Tuning a minibinder against a four-helix bundle protein

A phenylalanine sits in the last helix of our target, a four-helix bundle protein from Bacteroidota. Around it lie hydrophobic side chains, a few charged ones and the first turns of the chain. This was the site for our 64-residue minibinder. All the structures and binding effects described here came from computation, not from experiment.

The target sequence was: MHNYQELKIWQEGRKLVKEIYLISAGFPKEEMYGLTSQIRRAAVSVPSNIAEETGRASDVEFQRFLDFALGSLFELETQTILANDLEYLKTEDFERVSLMIKSLIKMIVKFKSIL

The binder started as: MSSNSAEDRAIIREARKALKHMSIDEAEAFKKEVVKDNDNSDEYDPLLEKIILIIIRYIARKRQ

Structure prediction before any mutation:
């Protein structure tokens, strides 16, 4: 078994998923198969891509999965902004999640630079 | 700054040298030590993450 769970970028992705599920639980029921579903899918994709065969992937292949994770983070950031525009989020929740997303983007960019 | 890419590459080379003679159990212990250092770091250190990744791949190869 590969121990991707010991990477900080994976651990922070896991924390972000939990936060997205908690804040989106308060979204209107009408969004269940709309924004709620979309934001949760984008969030889950982040740690999922980081976990992809880290033990056997070359640096080139791992960089590709990190790029997929970054794409999901940009999608997630957009969806979080849209949720805030629609007033589905408290200001505090929006600011906290936005910082988590930005922090994780920076971490992944730094990690890619050393690969 | 002193934490530049040349110094990082040298540290990575030394980590690879240390690994090549380790058993799986020794490599697991080494990984735990690096993970502990990573967890205790005040700021994100991509070098420690890279070393962890190198050890993960080494263990996977050795189990084949």
């Amino acid at each position: 078994m590969h121990n991707y769970q010991e990477l900080k970028i994976w651990q922070e992705g896991r924390k972000l998923v939990k936060e997205i599920y908690l804040i989106s639980a308060g979204f209107p029921k009408e969004e269940m198969y709309g924004l709620t579903s979309q934001i949760r899918r984008a969030a889950v994709s982040v740690p999922s891509n980081i976990a992809e065969e880290t033990g056997r992937a070359s640096d080139v292949e791992f960089q590709r999965f990190l790029d997929f994770a970054l794409g999901s983070l940009f999608e997630l950031e957009t969806q979080t902004i849209l949720a805030n525009d629609l007033e589905y989020l408290k200001t505090e929740d929006f600011e906290r999640v936005s910082l988590m997303i930005k922090s994780l983007i920076k971490m992944i960019v730094k990690f890619k630079s050393i690969l | 700054m002193s934490s530049n890419s040349a110094e990082d590459r040298a540290i990575i080379r030394e980590a690879r040298k240390a690994l090549k003679h380790m058993s799986i159990d020794e490599a697991e212990a080494f990984k735990k030590e690096v993970v502990k250092d990573n967890d205790n770091s005040d700021e994100y250190d991509p070098l420690l993450e890279k070393i962890i990744l190198i050890i993960i791949r080494y263990i996977a190869r050795k189990r084949q």

Its third helix supplied most of the contacts. There, Glu49 hydrogen-bonded to the backbone of target Lys8 and Ile9, Leu53 rested against the target's two phenylalanines, Phe62 and Phe111, and Lys50 and Arg57 formed salt bridges with target Asp59. Each candidate was built on the best design so far and compared with it, and every edit was to the binder.

We began with Ala60Asp, which our calculations indicated favored complex formation. Ala60, late in the third helix, had rested on target Gly55, whereas the aspartate only grazed it, and binder Arg57 stopped packing against target Ser58. These contacts did not explain the gain. Asp60 was carried forward.

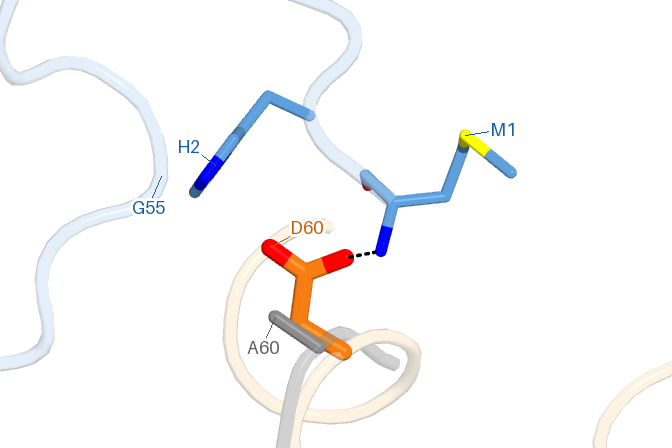
Ala60Asp near target Met1, His2 and Gly55, with the old side chain gray, the new one orange and target residues blue. Dashes in these pictures mark polar contacts in a single prediction; the text follows the consensus of the predictions, so the two can differ.

With Glu49Val and Arg57Gln, the target was predicted to find the binder a much looser partner. The binder docked differently, with Val49 against target Ile105 and Val109. Glu49's backbone hydrogen bonds were gone, as were Arg57's bonds to target Ser58 and Asp59. Two polar anchors had been removed together, so either could have mattered.

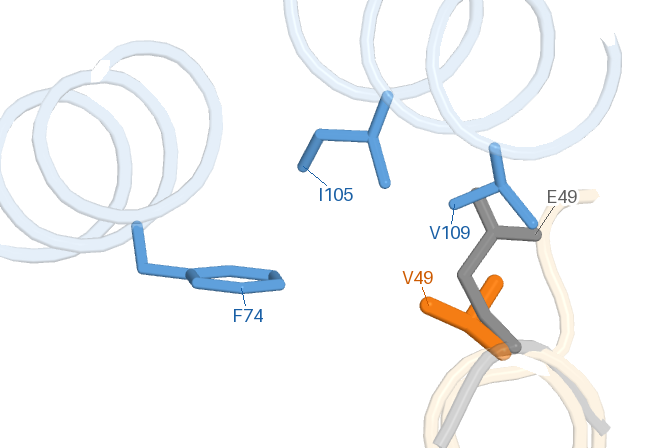
Glu49Val with target Phe74, Ile105 and Val109, the old binder laid onto the new pose.

Predicted binding after Asp39Ser, Glu49Ala and Arg63Ile was greatly reduced. Position 39 was peripheral, and position 63 had no lasting contact either way. Ala49 still touched target Phe111 but lost Leu7, Lys8 and Ile9. A methyl group cannot accept hydrogen bonds, which made this edit the likeliest cause.

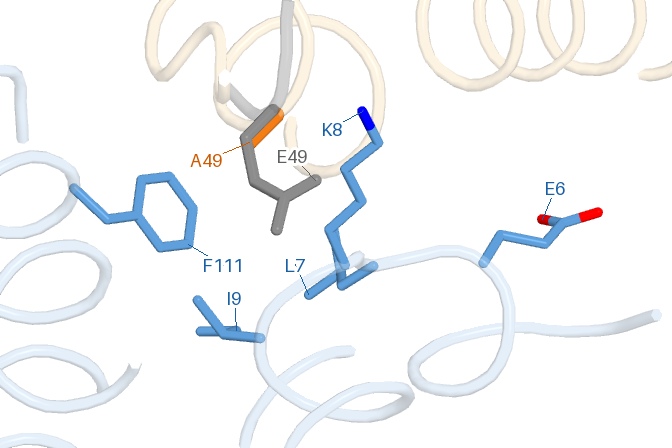
Glu49Ala beside target Leu7, Lys8, Ile9 and Phe111.

Relative to the best design so far, Asp37Glu with Asn38Arg seemed to favor complex formation in the model. Both sat in the second helix, where position 37 stayed clear of the target. Asn38 had made a backbone hydrogen bond to target Lys8; Arg38 lay along that lysine and bonded to the backbone of Glu6. Its longer reach may have outweighed some losses nearby, including binder Lys31's salt bridge to that glutamate. Both edits were kept.

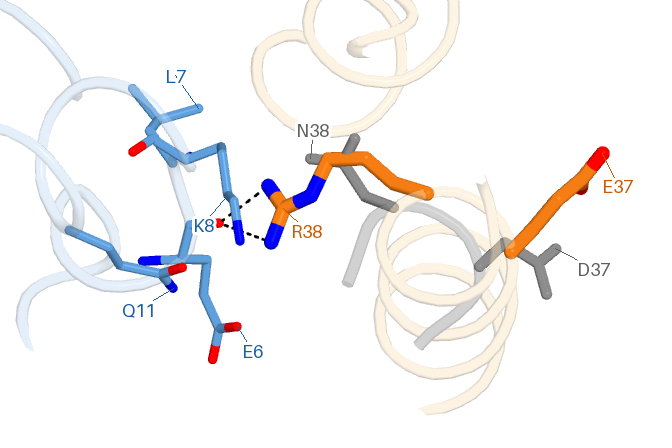
Asn38Arg and Asp37Glu near target Glu6, Leu7, Lys8 and Gln11.

Against this new best design, Pro46Trp was predicted to leave a far poorer binder. Pro46, early in the third helix, had leaned on target Lys110. Tryptophan reached Ile114 as well, but binder Asp8 and Leu47 lost that isoleucine, and binder Tyr44 lost the lysine. The large ring apparently won its contact by displacing its neighbors.

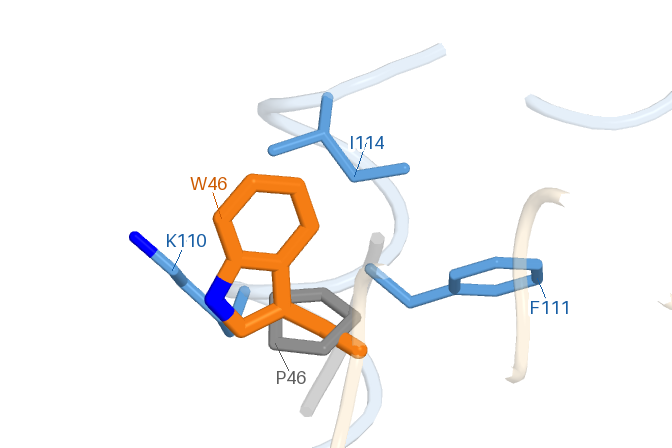
Pro46Trp against target Lys110, Phe111 and Ile114.

Under Pro46Ser and Glu49Leu, computed affinity moved sharply downward. No reliable complex emerged, so there were no new contacts to read. Leucine offers bulk similar to glutamate's but cannot make its hydrogen bonds, a plausible reason, although the serine could have contributed.

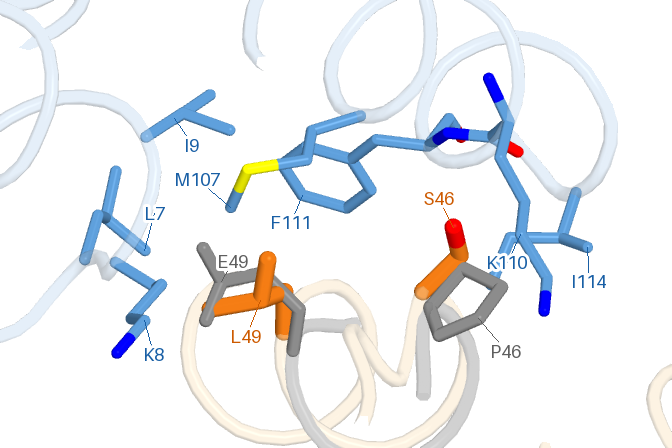
Glu49Leu and Pro46Ser, with target Leu7, Lys8, Ile9, Lys110 and Phe111.

Our calculations indicated that Leu47Asp with Ile52Tyr strongly disfavored complex formation. Ile52 had only brushed target Glu6 and Leu7, while tyrosine packed against both and hydrogen-bonded to Glu6 and the Asn3 backbone. Meanwhile, Asp47 largely gave up the leucine's contact with target Ile114. A charge beside that hydrophobic side chain may have been costly, or the tyrosine may have been too large.

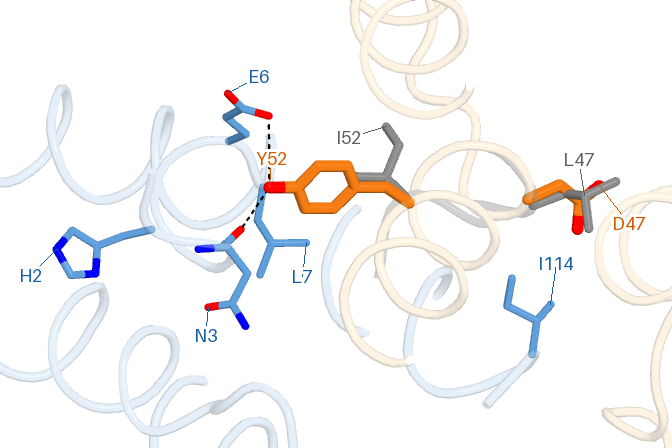
Ile52Tyr and Leu47Asp near target Asn3, Glu6, Leu7 and Ile114.

Given Val35Ala, Glu49Gln and Gln64Ala, the target was expected to find the binder a far looser partner. The binder could not be placed with any certainty. Val35 had scarcely met the target, and Gln64 had no stable contact, so suspicion fell on position 49. Glutamine keeps glutamate's shape without its charge, suggesting that the carboxylate itself mattered.

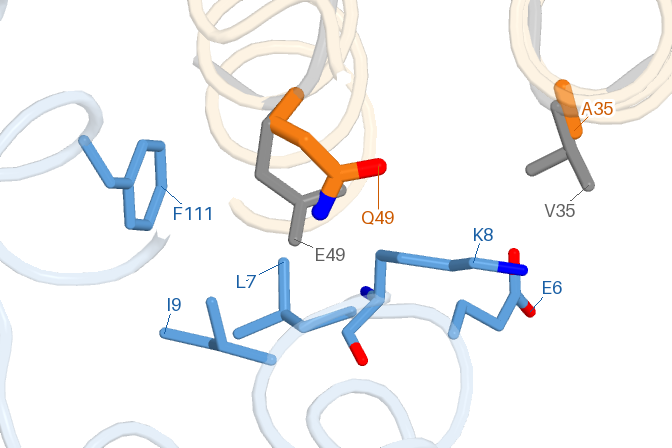
Glu49Gln and Val35Ala near target Glu6, Leu7, Lys8 and Ile9.

Modelled binding after Asp39Lys, Glu49Ala and Arg57Ser was much reduced, again without a dependable pose. Asp39 had only skimmed target Lys8, but the other edits removed the carboxylate that bonded to the target backbone and the arginine that paired with target Asp59. Their separate costs remained unknown.

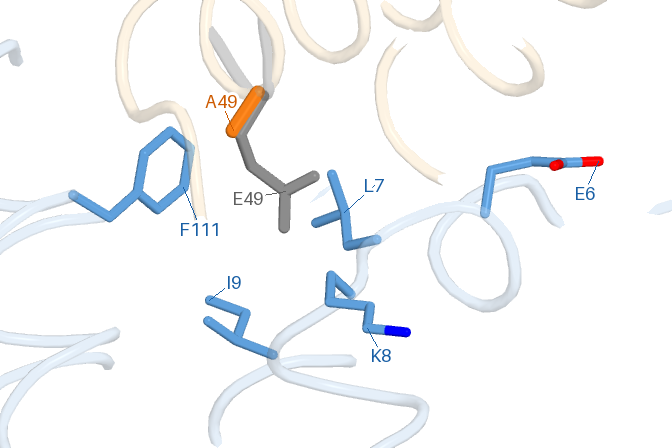
Glu49Ala by target Leu7, Lys8, Ile9 and Phe111, the variant laid onto the earlier design's pose.

Relative to the best design so far, Leu53Tyr with Arg63Lys seemed to disfavor the computed complex. Position 63 lost only a faint touch on target Met1. Tyr53 kept both target phenylalanines, added Glu53 and Leu115, and hydrogen-bonded to Asp59. The extra contacts did not account for the decline; perhaps the ring fitted poorly in a space suited to leucine.

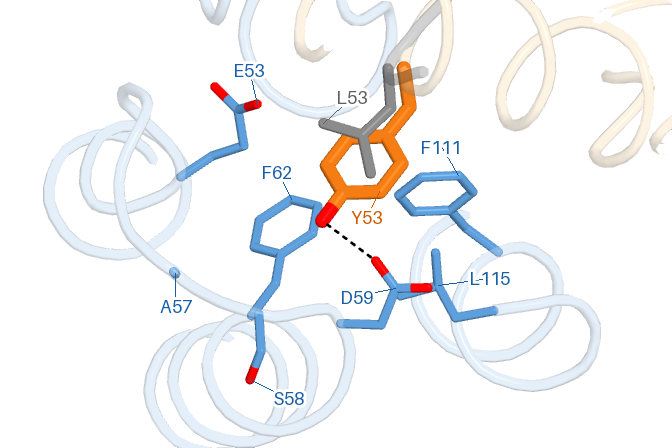
Leu53Tyr among target Glu53, Asp59, Phe62, Phe111 and Leu115.

Asp8Ala, Glu49Lys and Leu53Tyr together were predicted to leave a much poorer binder, and no convincing docked structure was found. Asp8, in the first helix, had touched target Ile114. Tyr53 had already appeared in a milder setback, so the charge reversal at 49 probably added to the damage: lysine cannot accept hydrogen bonds from backbone amides.

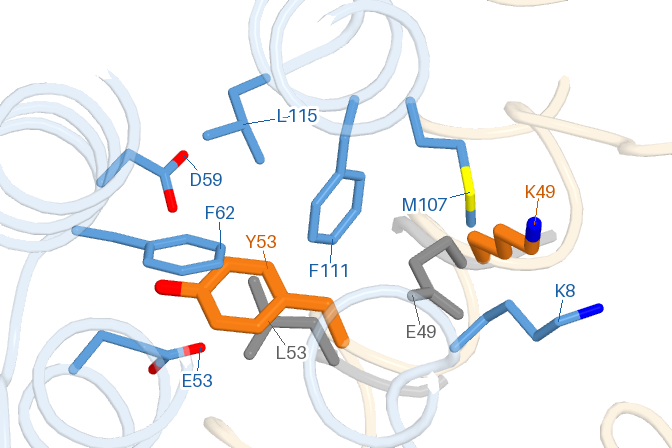
Leu53Tyr and Glu49Lys with target Lys8, Asp59, Phe62 and Phe111.

Under Asp8Gly, Tyr44Lys and Pro46Ala, predicted affinity fell steeply. Tyr44, in the loop before the third helix, had spread across target Lys8, Met107, Lys110 and Phe111. Lysine held none of them, possibly repelled by the two target lysines. Gly8 also let go of target Ile114, while Ala46 touched both Lys110 and Ile114. Losing the aromatic ring looked the most likely cause.

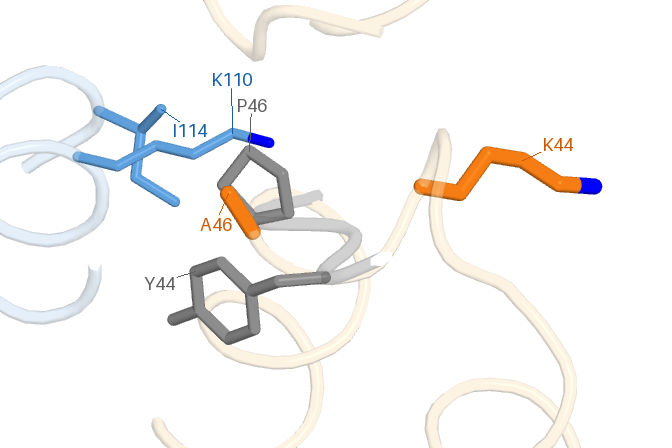
Tyr44Lys and Pro46Ala with target Lys110 and Ile114, the old binder laid onto the new pose.

Our calculations indicated that Leu53Ala with Gln64Asp heavily disfavored complex formation. The terminal residue made no lasting contact in either form. Alanine, however, could hardly reach target Phe62 and Phe111, where leucine had nestled, and so presumably left a hydrophobic gap.

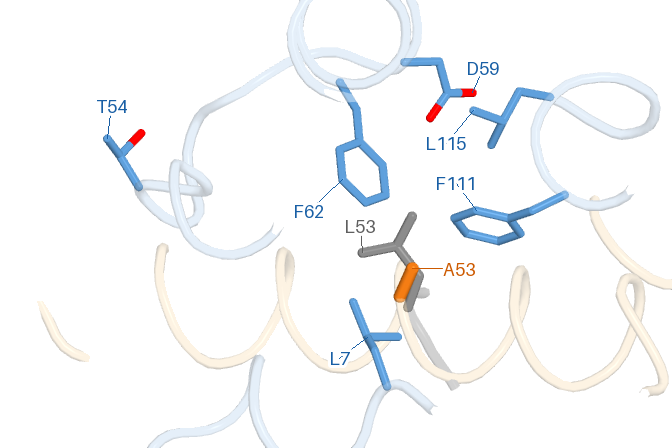
Leu53Ala facing target Leu7, Thr54, Phe62 and Phe111.

With Pro46Ala, Glu49Asp and Lys50Val, the target was predicted to find the binder a tighter partner. Ala46 stayed on target Lys110, and the shorter Asp49 preserved glutamate's packing and both backbone hydrogen bonds. Val50 traded the lysine's contacts with target Asp59 and Leu115 for hydrophobic ones with Phe111 and Ile114. Binder Lys31 regained its salt bridge, though Tyr44 covered less of the target. A snugger fit may have helped, but no single edit could take the credit. All three were carried forward.

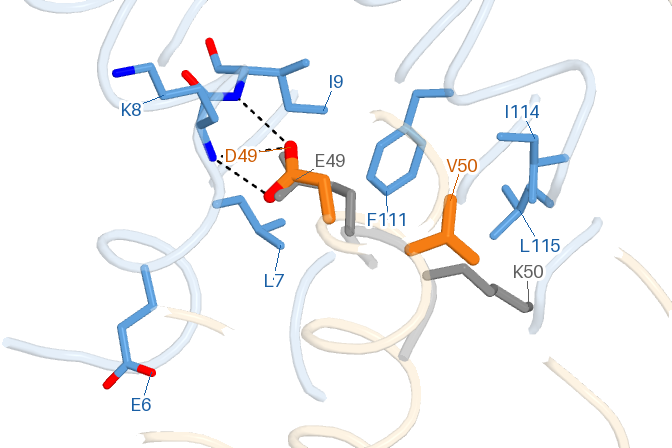
Glu49Asp and Lys50Val against target Leu7, Lys8, Ile9, Phe111 and Ile114.

Computed binding after Tyr44Met, Val50Tyr and Ile52His was greatly reduced from that new level. Met44 lost the tyrosine's hold on target Lys8 and Met107. Tyr50 kept valine's partners and added target Leu115, while His52 left target Leu7 to bond with Glu6. The packing lost at 44 and 52 may have exceeded those gains, though crowding at 50 was also possible.

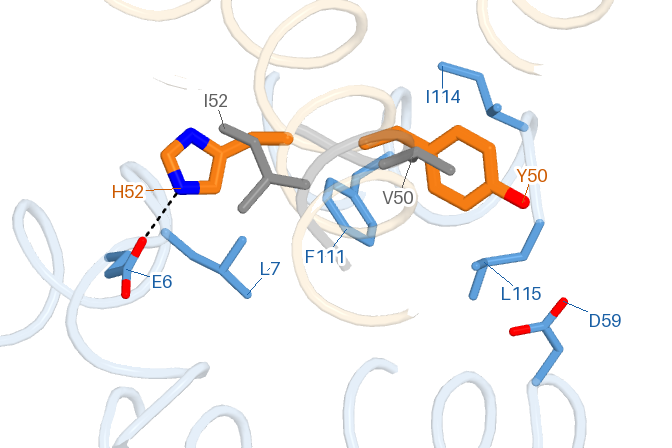
Val50Tyr and Ile52His near target Glu6, Leu7, Phe111, Ile114 and Leu115.

Relative to the best design so far, Asp49Ala with Ile52Val seemed to strongly disfavor complex formation in the model, which gave no trustworthy pose. Valine shortened the side chain that had met target Leu7. The more drastic change was removing the carboxylate, in keeping with the earlier alanines at 49.

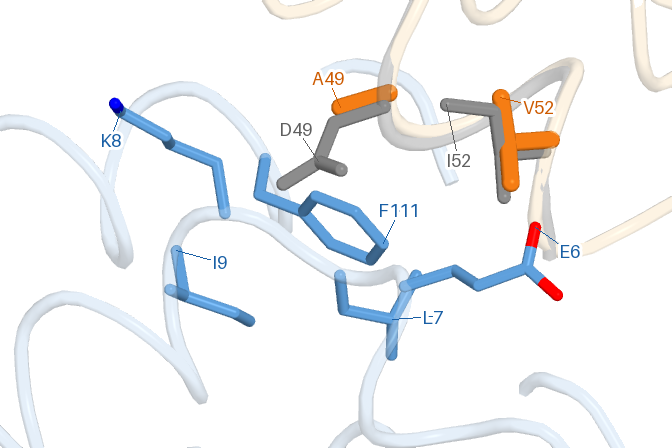
Asp49Ala and Ile52Val beside target Leu7, Lys8, Ile9 and Phe111.

Against the best design so far, Tyr44Lys, Ala46Arg and Leu53Ser were predicted to leave a far poorer binder. Lys44 again failed to engage the target, and Arg46 put a positive charge against target Lys110. The small, polar Ser53 kept target Leu7 and Phe111 but lost Thr54 and Phe62. New contacts from the binder's first helix evidently did not compensate.

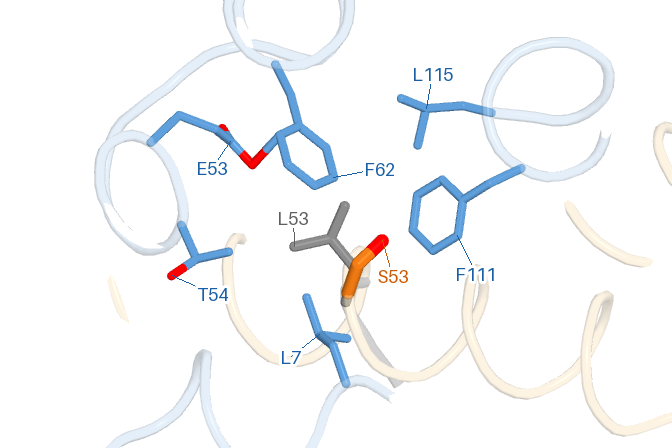
Leu53Ser among target Leu7, Thr54, Phe62 and Phe111.

The best design overall thus combined Asp37Glu, Asn38Arg, Pro46Ala, Glu49Asp, Lys50Val and Ala60Asp. It was predicted to bind far better than the starting design, through a confidently modelled interface.

Its sequence was: MSSNSAEDRAIIREARKALKHMSIDEAEAFKKEVVKERDNSDEYDALLDVIILIIIRYIDRKRQ

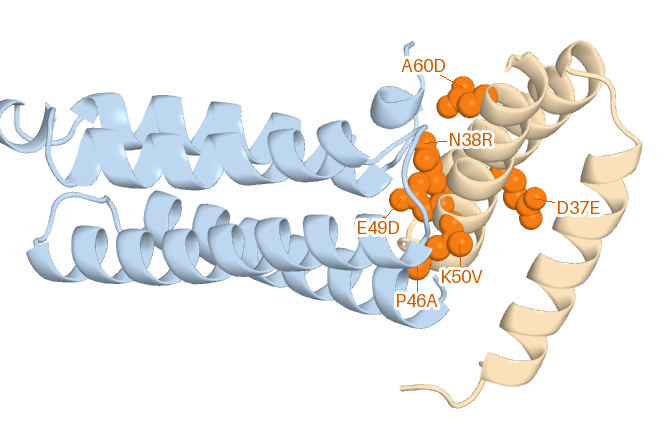
The final complex, with the target pale blue, the binder pale orange and side chains that differ from the start as orange spheres.

So what did this target want? Above all, the predictions favored a carboxylate, aspartate or glutamate, at binder position 49, facing the backbone of target Lys8 and Ile9. Every candidate without one fared much worse, although each carried other edits too. Around it, they favored moderately sized hydrophobic side chains: Leu53 on target Phe62 and Phe111, Val50 and Leu47 on target Ile114, and Ile52 on target Leu7. They also favored an aromatic Tyr44 over target Lys8 and Met107, and a compact residue at 46.

At the polar rim, the preferred design had Lys31 and Arg38 engaging target Glu6, Arg57 pairing with target Glu53 and Asp59, and Asp60 bonding to target Asn3. The predictions argued most directly against tryptophan at 46 and, through combined edits, against losing the acid at 49, shrinking or enlarging Leu53, replacing Tyr44 or putting a charge at 47. Larger side chains often touched more of the target, yet that alone did not bring tighter predicted binding.